The target was an FMN-binding domain-containing protein from Actinomycetes, possibly just one domain of it. The binder was a nanobody, a single antibody domain of 126 residues that makes contact mainly through three loops, CDR1 to CDR3. Both chains are numbered sequentially from their first residue.

Target sequence: MTGDAVSTRYGDVQVQITVAGGKVTAATVTEVPWSDHKDQEINSRAVPILNDEAVSAQSSSIDMVSGATFTSEGYIQSLQSALDQAGL

Starting nanobody: QVQLVESGGGLVQAGGSLRLSCAASGNDFRILAMGWYRQTPGSQRELVATIFADNGRFAGNTNYVDSVKGRFTISGDNAKNTVYLQMSSLKPEDTAVYYCNLFLKDLSRGLYYSYWGQGTQVTVSS

The site posed a mixed chemical problem. Two of its strands offered small side chains and open backbone around Thr25 to Val29, a loop presented the aromatic Trp34, and helices set the greasy Pro48 and Ile49 between basic Arg45 and acidic Asp52. A binder therefore had to satisfy charge, backbone polarity and hydrophobic surface at once. In the starting model, the binder's Arg30 and Lys105 formed salt bridges with the target's Asp52, Phe103 covered Arg45, Pro48 and Ile49, and Phe52 lay against Ser44, Val47 and Pro48. Every structure and outcome described here was computed by a prediction model; no assay measured any of them. Each round changed the current lead, meaning the best design so far.

The first round made one edit in CDR2, D54I. Asp54 had rested on the target's Ala26 and hydrogen-bonded to the backbone of Ala27. The edit was predicted to stabilize the complex, and it became the current lead. Ile54 gave up the hydrogen bond and lay against Ala26 and Thr28. A short acidic side chain may have suited this spot poorly, though the whole pose also shifted, which blurs the cause.

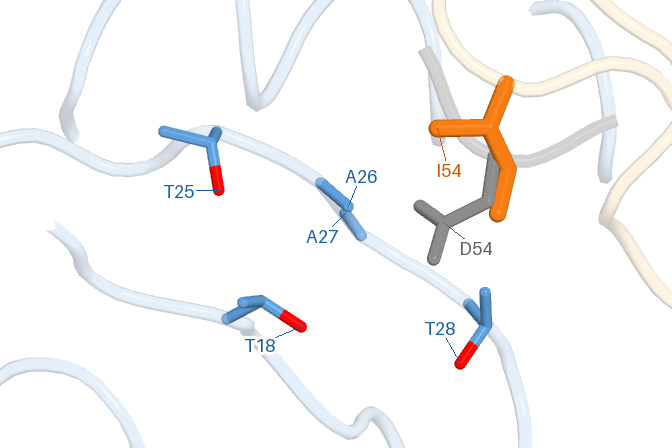
The D54I edit, with the old side chain gray, the new one orange, and target residues including Ala26, Ala27 and Thr28 blue. Only one of the repeated predictions is pictured each time, with dashes for its possible hydrogen bonds; the text goes by what most predictions agree on, which may be fewer bonds.

The next round combined I54E in CDR2 with G110R and Y113D in CDR3. Ile54 touched Ala26 and Thr28; Gly110 and Tyr113 had no steady contact with the target. Together the edits were predicted to leave stability about the same, so the current lead stayed. Glu54 kept both of Ile54's contacts, and neither new residue in CDR3 found one. Binder Asn61 gained a hydrogen bond to Thr28 while Asn55 lost one to the backbone of Thr25, an exchange that may explain the balance.

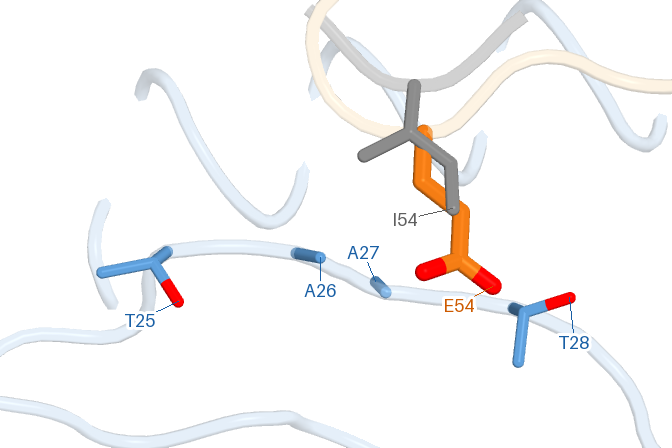
The I54E edit beside the target's Ala26 and Thr28.

Three CDR3 edits followed: F103S, Y112F and S114R. Phe103 covered Arg45, Pro48 and Ile49; Tyr112 lay on Ile49 and hydrogen-bonded to Asp52; Ser114 only grazed Arg45. The set was expected to leave affinity essentially unchanged, and the lead was retained. Ser103 lost all steady contact, and Phe112 kept Ile49 and touched Asp52 without the hydrogen bond. Arg114, however, formed a salt bridge with the target's Glu41, so new charge pairing may have offset the lost hydrophobic cover.

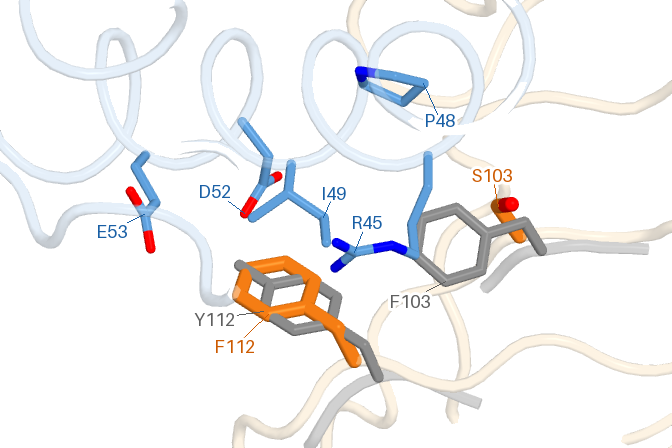
The F103S and Y112F edits near the target's Arg45, Pro48, Ile49 and Asp52.

I54G then tested the same CDR2 position without a side chain. Ile54 in the current lead touched Ala26 and Thr28. The edit was predicted to be neutral, and Ile54 stayed. Gly54 made only slight contact with Ala26 and Ala27. That suggests Ile54's own contacts contributed little, and that the earlier gain owed more to losing Asp54 or to the changed pose.

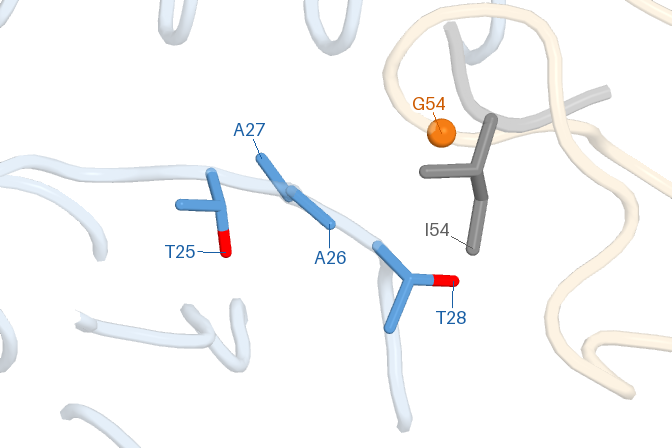
The I54G edit beside the target's Ala26, Ala27 and Thr28.

In CDR1, the edit was L32V. Leu32 sat against the target's Pro48 and Asp52. This smaller side chain was predicted to stabilize the complex, and the design carrying it became the current lead. Val32 touched the same two residues, while Tyr112 gained contact with Asp52 and Lys105 lost its salt bridge there. The contacts do not settle the reason; a slightly smaller hydrophobic group may simply have fitted better.

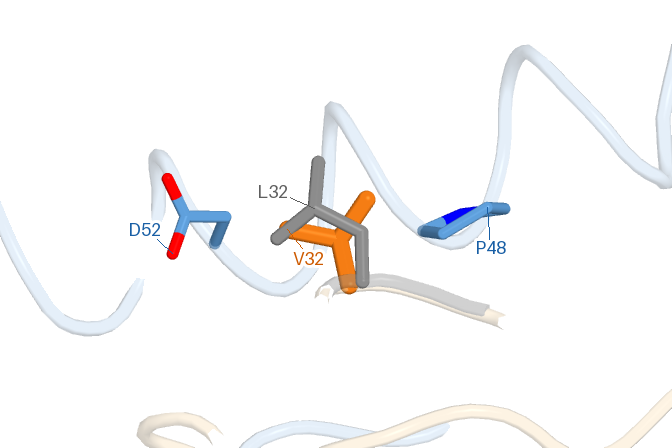
The L32V edit against the target's Pro48 and Asp52.

The following round joined V32L, I54E and S114D. Val32 touched Pro48 and Asp52, Ile54 touched Ala26, and Ser114 hydrogen-bonded to Arg45. The combination was expected to reduce affinity, and the lead was kept. This happened even though Asp114 formed a salt bridge with Arg45, Lys105 recovered its own with Asp52, and Glu54 reached Thr28 as well as Ala26. Tyr112 lost its packing on Asp52, a possible cost of the bulkier Leu32, but the three edits cannot be separated.

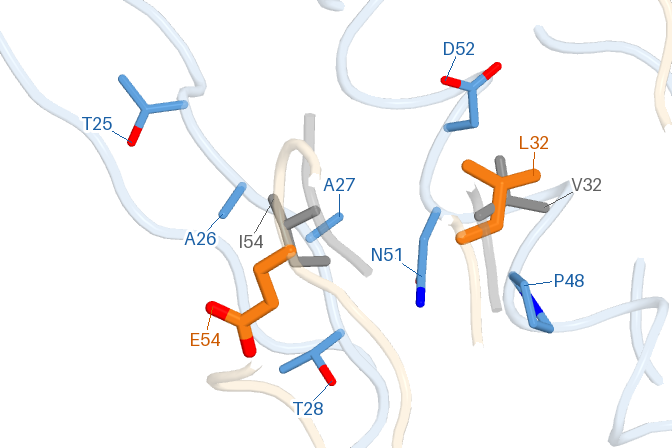
The V32L and I54E edits near the target's Ala26, Thr28, Pro48 and Asp52.

Next came F103W and K105P in CDR3. Phe103 covered Arg45, Pro48 and Ile49, while Lys105 now made only light contact with Asp52. The pair was predicted to destabilize the complex severely, so neither edit was carried forward. The model placed the binder without confidence, leaving no contacts to interpret. Trp103 may have been too large, or Pro105 may have stiffened the loop; the round cannot say which.

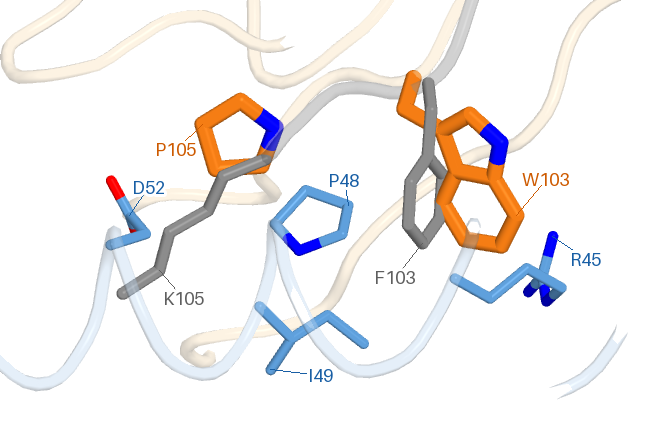
The F103W and K105P edits, laid onto the earlier design's pose near the target's Arg45, Pro48, Ile49 and Asp52.

V32T and Y112H were tried together. Val32 lay on Pro48 and Asp52; Tyr112 packed on Ile49 and Asp52 and hydrogen-bonded to Asp52. A large loss of affinity was expected, and the lead stood. Again the pose was too uncertain to read. Thr32 is close to Val in size but more polar, and His112 has a smaller ring than Tyr, so either could have weakened the hydrophobic contact.

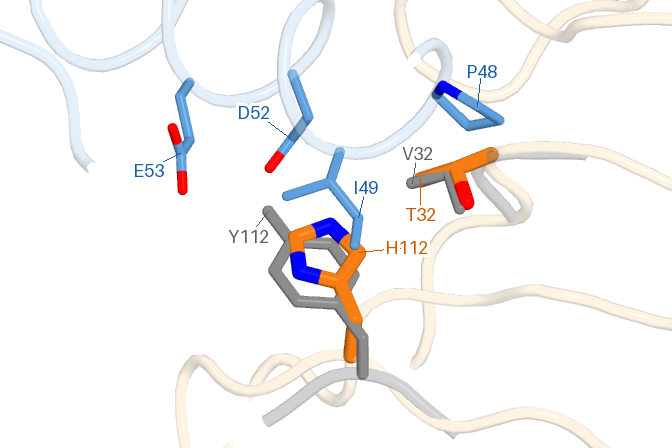
The V32T and Y112H edits near the target's Pro48, Ile49 and Asp52.

The next pair was I54H in CDR2 and K105R in CDR3. Ile54 touched Ala26, and Lys105 lightly touched Asp52. Together they were predicted to destabilize the complex, and the lead was unchanged. His54 still lay on Ala26, and Arg105 formed a salt bridge with Asp52, so the listed contacts do not explain the loss. Placing a polar ring against Ala26 is one possible cause.

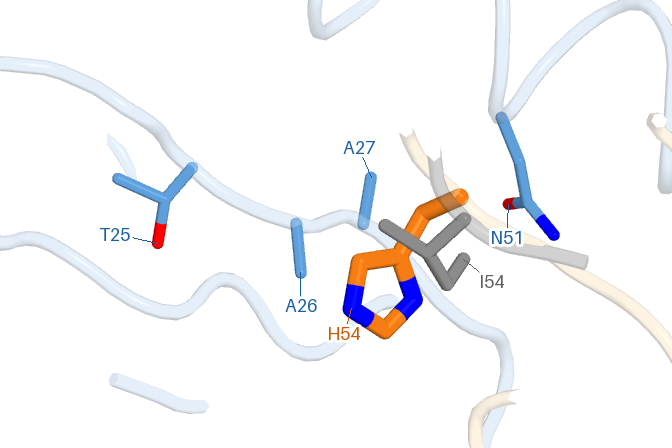
The I54H edit beside the target's Ala26.

D28N, N55R and F103L then spanned all three loops. Asp28 had no steady contact, Asn55 hydrogen-bonded to the backbone of Thr25, and Phe103 covered Arg45, Pro48 and Ile49. The trio was expected to enhance affinity and became the current lead. Asn28 still touched nothing, Arg55 packed on the target's Val55, and Leu103 kept all three of Phe103's contacts. Tyr112 also reached Glu53, though Asn61 lost its hydrogen bond to the backbone of Val29. Leu103 may have covered the same patch with less bulk, but the credit remains shared.

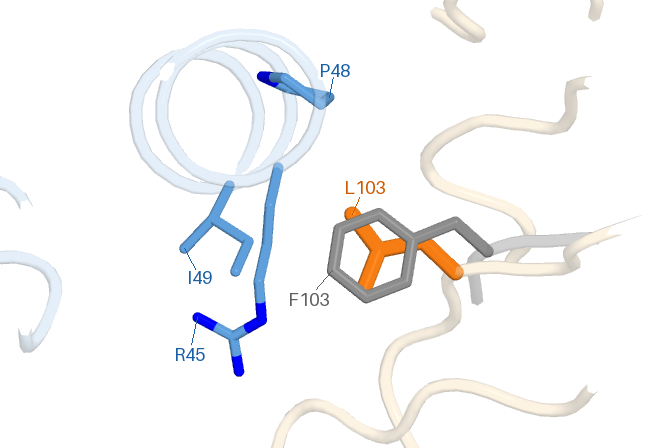
The F103L edit over the target's Arg45, Pro48 and Ile49.

R30N and A33W in CDR1 were joined by L103V in CDR3. Arg30 formed a salt bridge with Asp52, Ala33 sat on Pro48, and Leu103 covered Arg45, Pro48 and Ile49. The set was predicted to be strongly destabilizing, and all three edits were dropped. No trustworthy pose emerged. Losing Arg30's charge and forcing a large Trp in place of Ala33 are both plausible causes, while the part played by Val103 stays unknown.

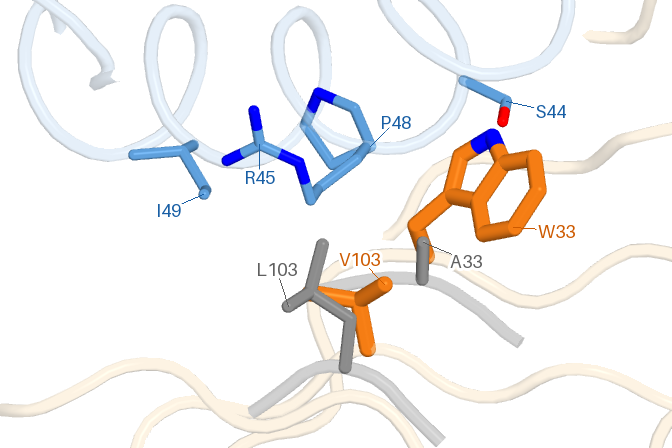
The A33W and L103V edits near the target's Arg45, Pro48 and Ile49.

Two CDR2 edits came next, T50N and F52E. Thr50 made faint contact with Trp34 and Ser44, and Phe52 packed on Val47 and Pro48. The pair was predicted to stabilize the complex, giving a new current lead. Asn50 formed a hydrogen bond to the backbone of Ser44, Glu52 kept Pro48 but left Val47, and Asn61 regained its bond to the backbone of Val29. The added polar pairing probably helped, though the two edits were not separated.

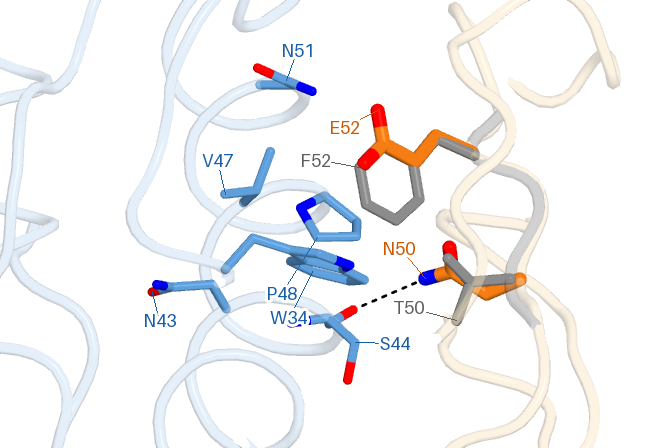
The T50N and F52E edits near the target's Trp34, Ser44, Val47 and Pro48.

E52N followed at the same CDR2 position, where Glu52 lay on Pro48. It was expected to reduce affinity, so Glu52 stayed. Asn52 still touched Pro48 and Asn61 picked up contact with Thr28, but Asn50 lost its hydrogen bond to the backbone of Ser44. That lost bond offers a likely reason.

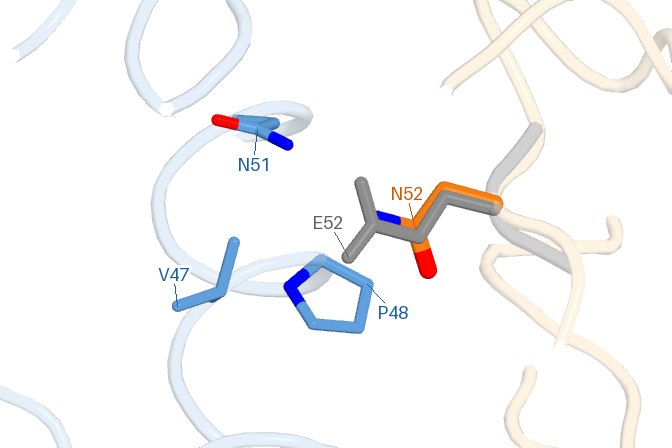
The E52N edit near the target's Val47 and Pro48.

Another round combined E52Y, R55K and L103F. Glu52 touched Pro48; Arg55 packed on Val55 and hydrogen-bonded to the backbone of Thr25; Leu103 covered Arg45, Pro48 and Ile49. The predicted effect was a large destabilization, and the lead held. Tyr52 gained Val47, but Lys55 lost the bond to Thr25, Phe103 lost Pro48, and Asn50 lost its bond to Ser44. Extra aromatic contact evidently did not make up for these losses, although the blame cannot be divided.

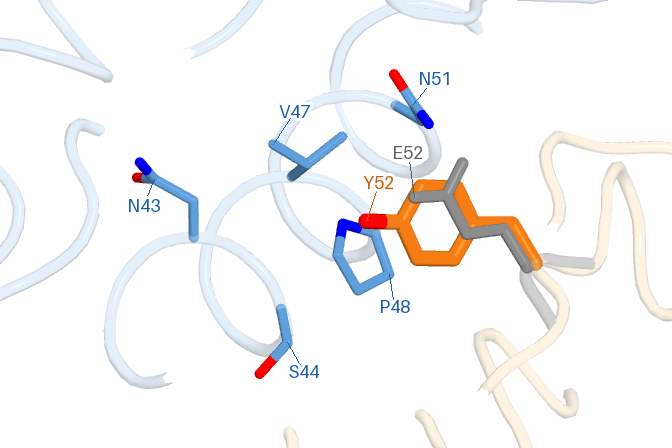
The E52Y edit near the target's Ser44, Val47 and Pro48.

S114D was now tested alone in CDR3, where Ser114 had no steady contact. It was predicted to leave the complex about as stable, and the lead did not change. Asp114 did form a salt bridge with Arg45. Freeing two charges from water has a cost, which may have cancelled the benefit.

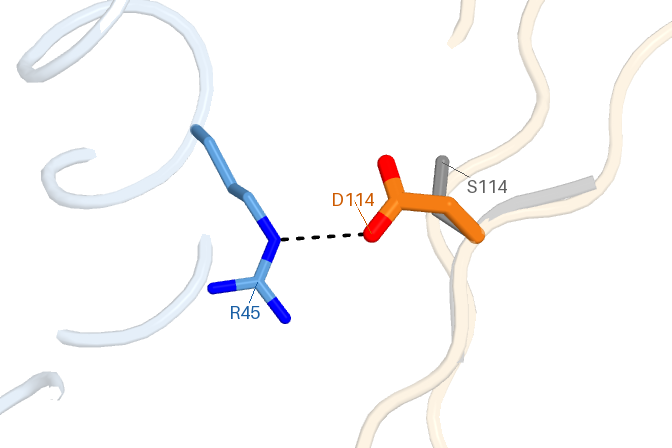
The S114D edit beside the target's Arg45.

F29Y changed a CDR1 residue that had no steady contact with the target. Little change in affinity was expected, and Phe29 was kept. Tyr29 made no steady contact either, which fits the flat result.

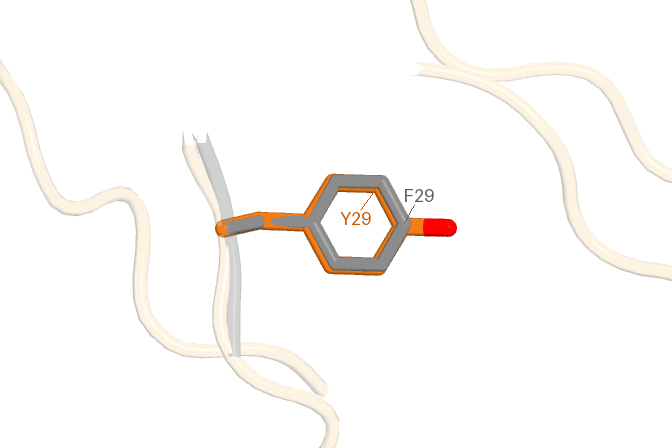
The F29Y edit, with no target residue close enough to be drawn.

K105R was then tried on its own in CDR3, where Lys105 lightly touched Asp52. Its predicted effect on stability was negligible, and Lys105 stayed. Arg105 formed a salt bridge with Asp52, but Arg30 already paired with that residue, so a second positive charge may have added little.

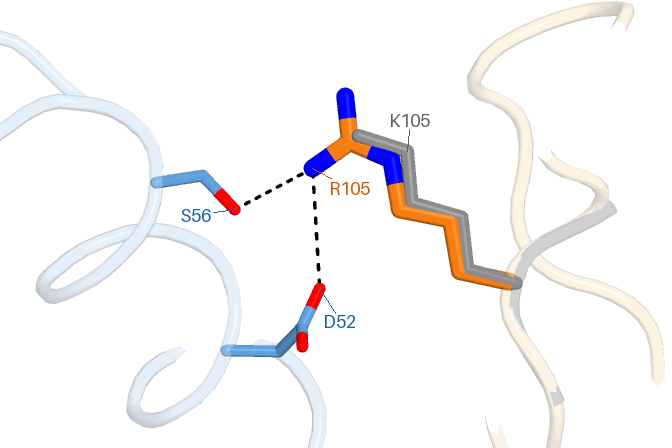
The K105R edit near the target's Asp52.

L103F isolated one more CDR3 edit. Leu103 covered Arg45, Pro48 and Ile49. The edit was expected to reduce affinity, and Leu103 was retained. Phe103 held only Arg45, and Glu52 lost its contact with Pro48. The larger aromatic ring probably fitted this version of the interface less well.

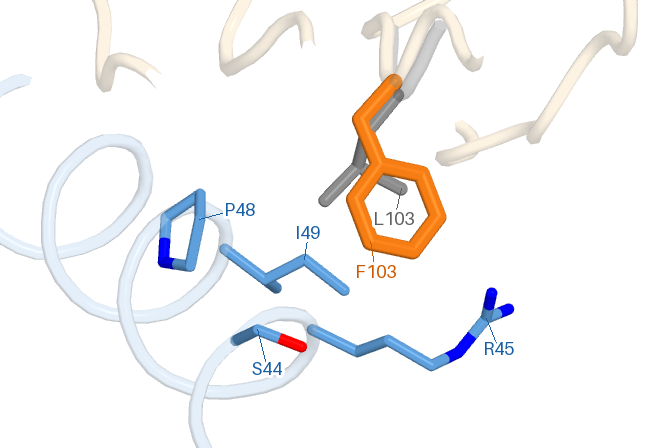
The L103F edit near the target's Arg45, Pro48 and Ile49.

L111R altered a CDR3 residue with no steady contact to the target. It was predicted to be neutral, so the current lead stood. Arg111 found no steady partner, consistent with a position outside the interface.

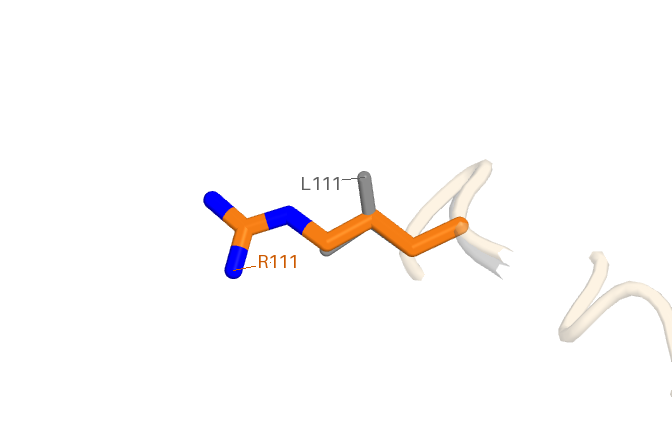
The L111R edit, with no target residue close enough to be drawn.

The overall best was therefore the design that had gained T50N and F52E, on top of D54I, L32V, D28N, N55R and F103L. It was predicted to bind far more strongly than the starting nanobody, with a confidently modelled interface.

Best design: QVQLVESGGGLVQAGGSLRLSCAASGNNFRIVAMGWYRQTPGSQRELVANIEAIRGRFAGNTNYVDSVKGRFTISGDNAKNTVYLQMSSLKPEDTAVYYCNLLLKDLSRGLYYSYWGQGTQVTVSS

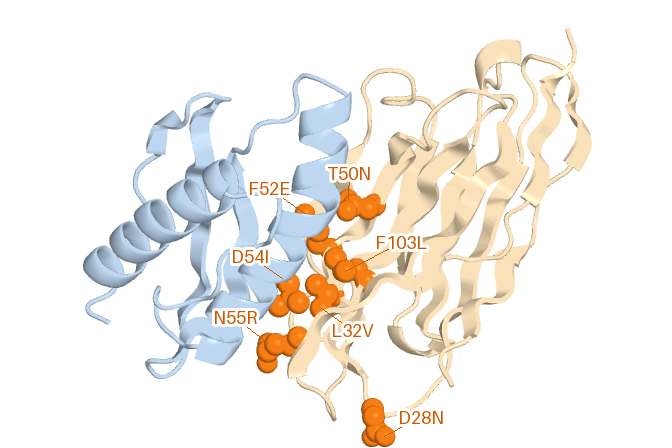
The whole final complex, with the target pale blue, the binder pale orange, and the side chains that differ from the start shown as orange spheres.

For this target, the predictions favor a compact hydrophobic core ringed by well-placed polar groups. At 103, Leu suits Arg45, Pro48 and Ile49; returning to Phe alone cost predicted affinity, and Trp and Val appeared only in failing combinations. At 32, Val was favored over Leu, while Thr failed alongside another edit. Tyr112 is worth keeping for Ile49, Asp52 and Glu53, although Phe was tolerated in one combination. Arg30 supplies the positive charge for Asp52, and its one replacement came in a round that failed badly.

In CDR2, the predictions favor a polar side chain at 50 that can bond to the backbone of Ser44, with Glu at 52; Asn there was worse, and Tyr failed in company. Arg55 can reach both Val55 and the backbone of Thr25, but its own share of the gain was never isolated. Position 54 is forgiving: Ile and Gly scored alike, Glu did so in one combination, and only Asp was clearly worse in a direct swap. Asn61, Asn63 and the backbone of Tyr64 complete the contacts along Val29 and Trp34, and were never varied.

The predictions advise against adding bulk beside Pro48, and against counting on extra salt bridges: Asp114 and Arg105 each formed one without a predicted gain. Edits at 29 and 111, away from the target, changed little.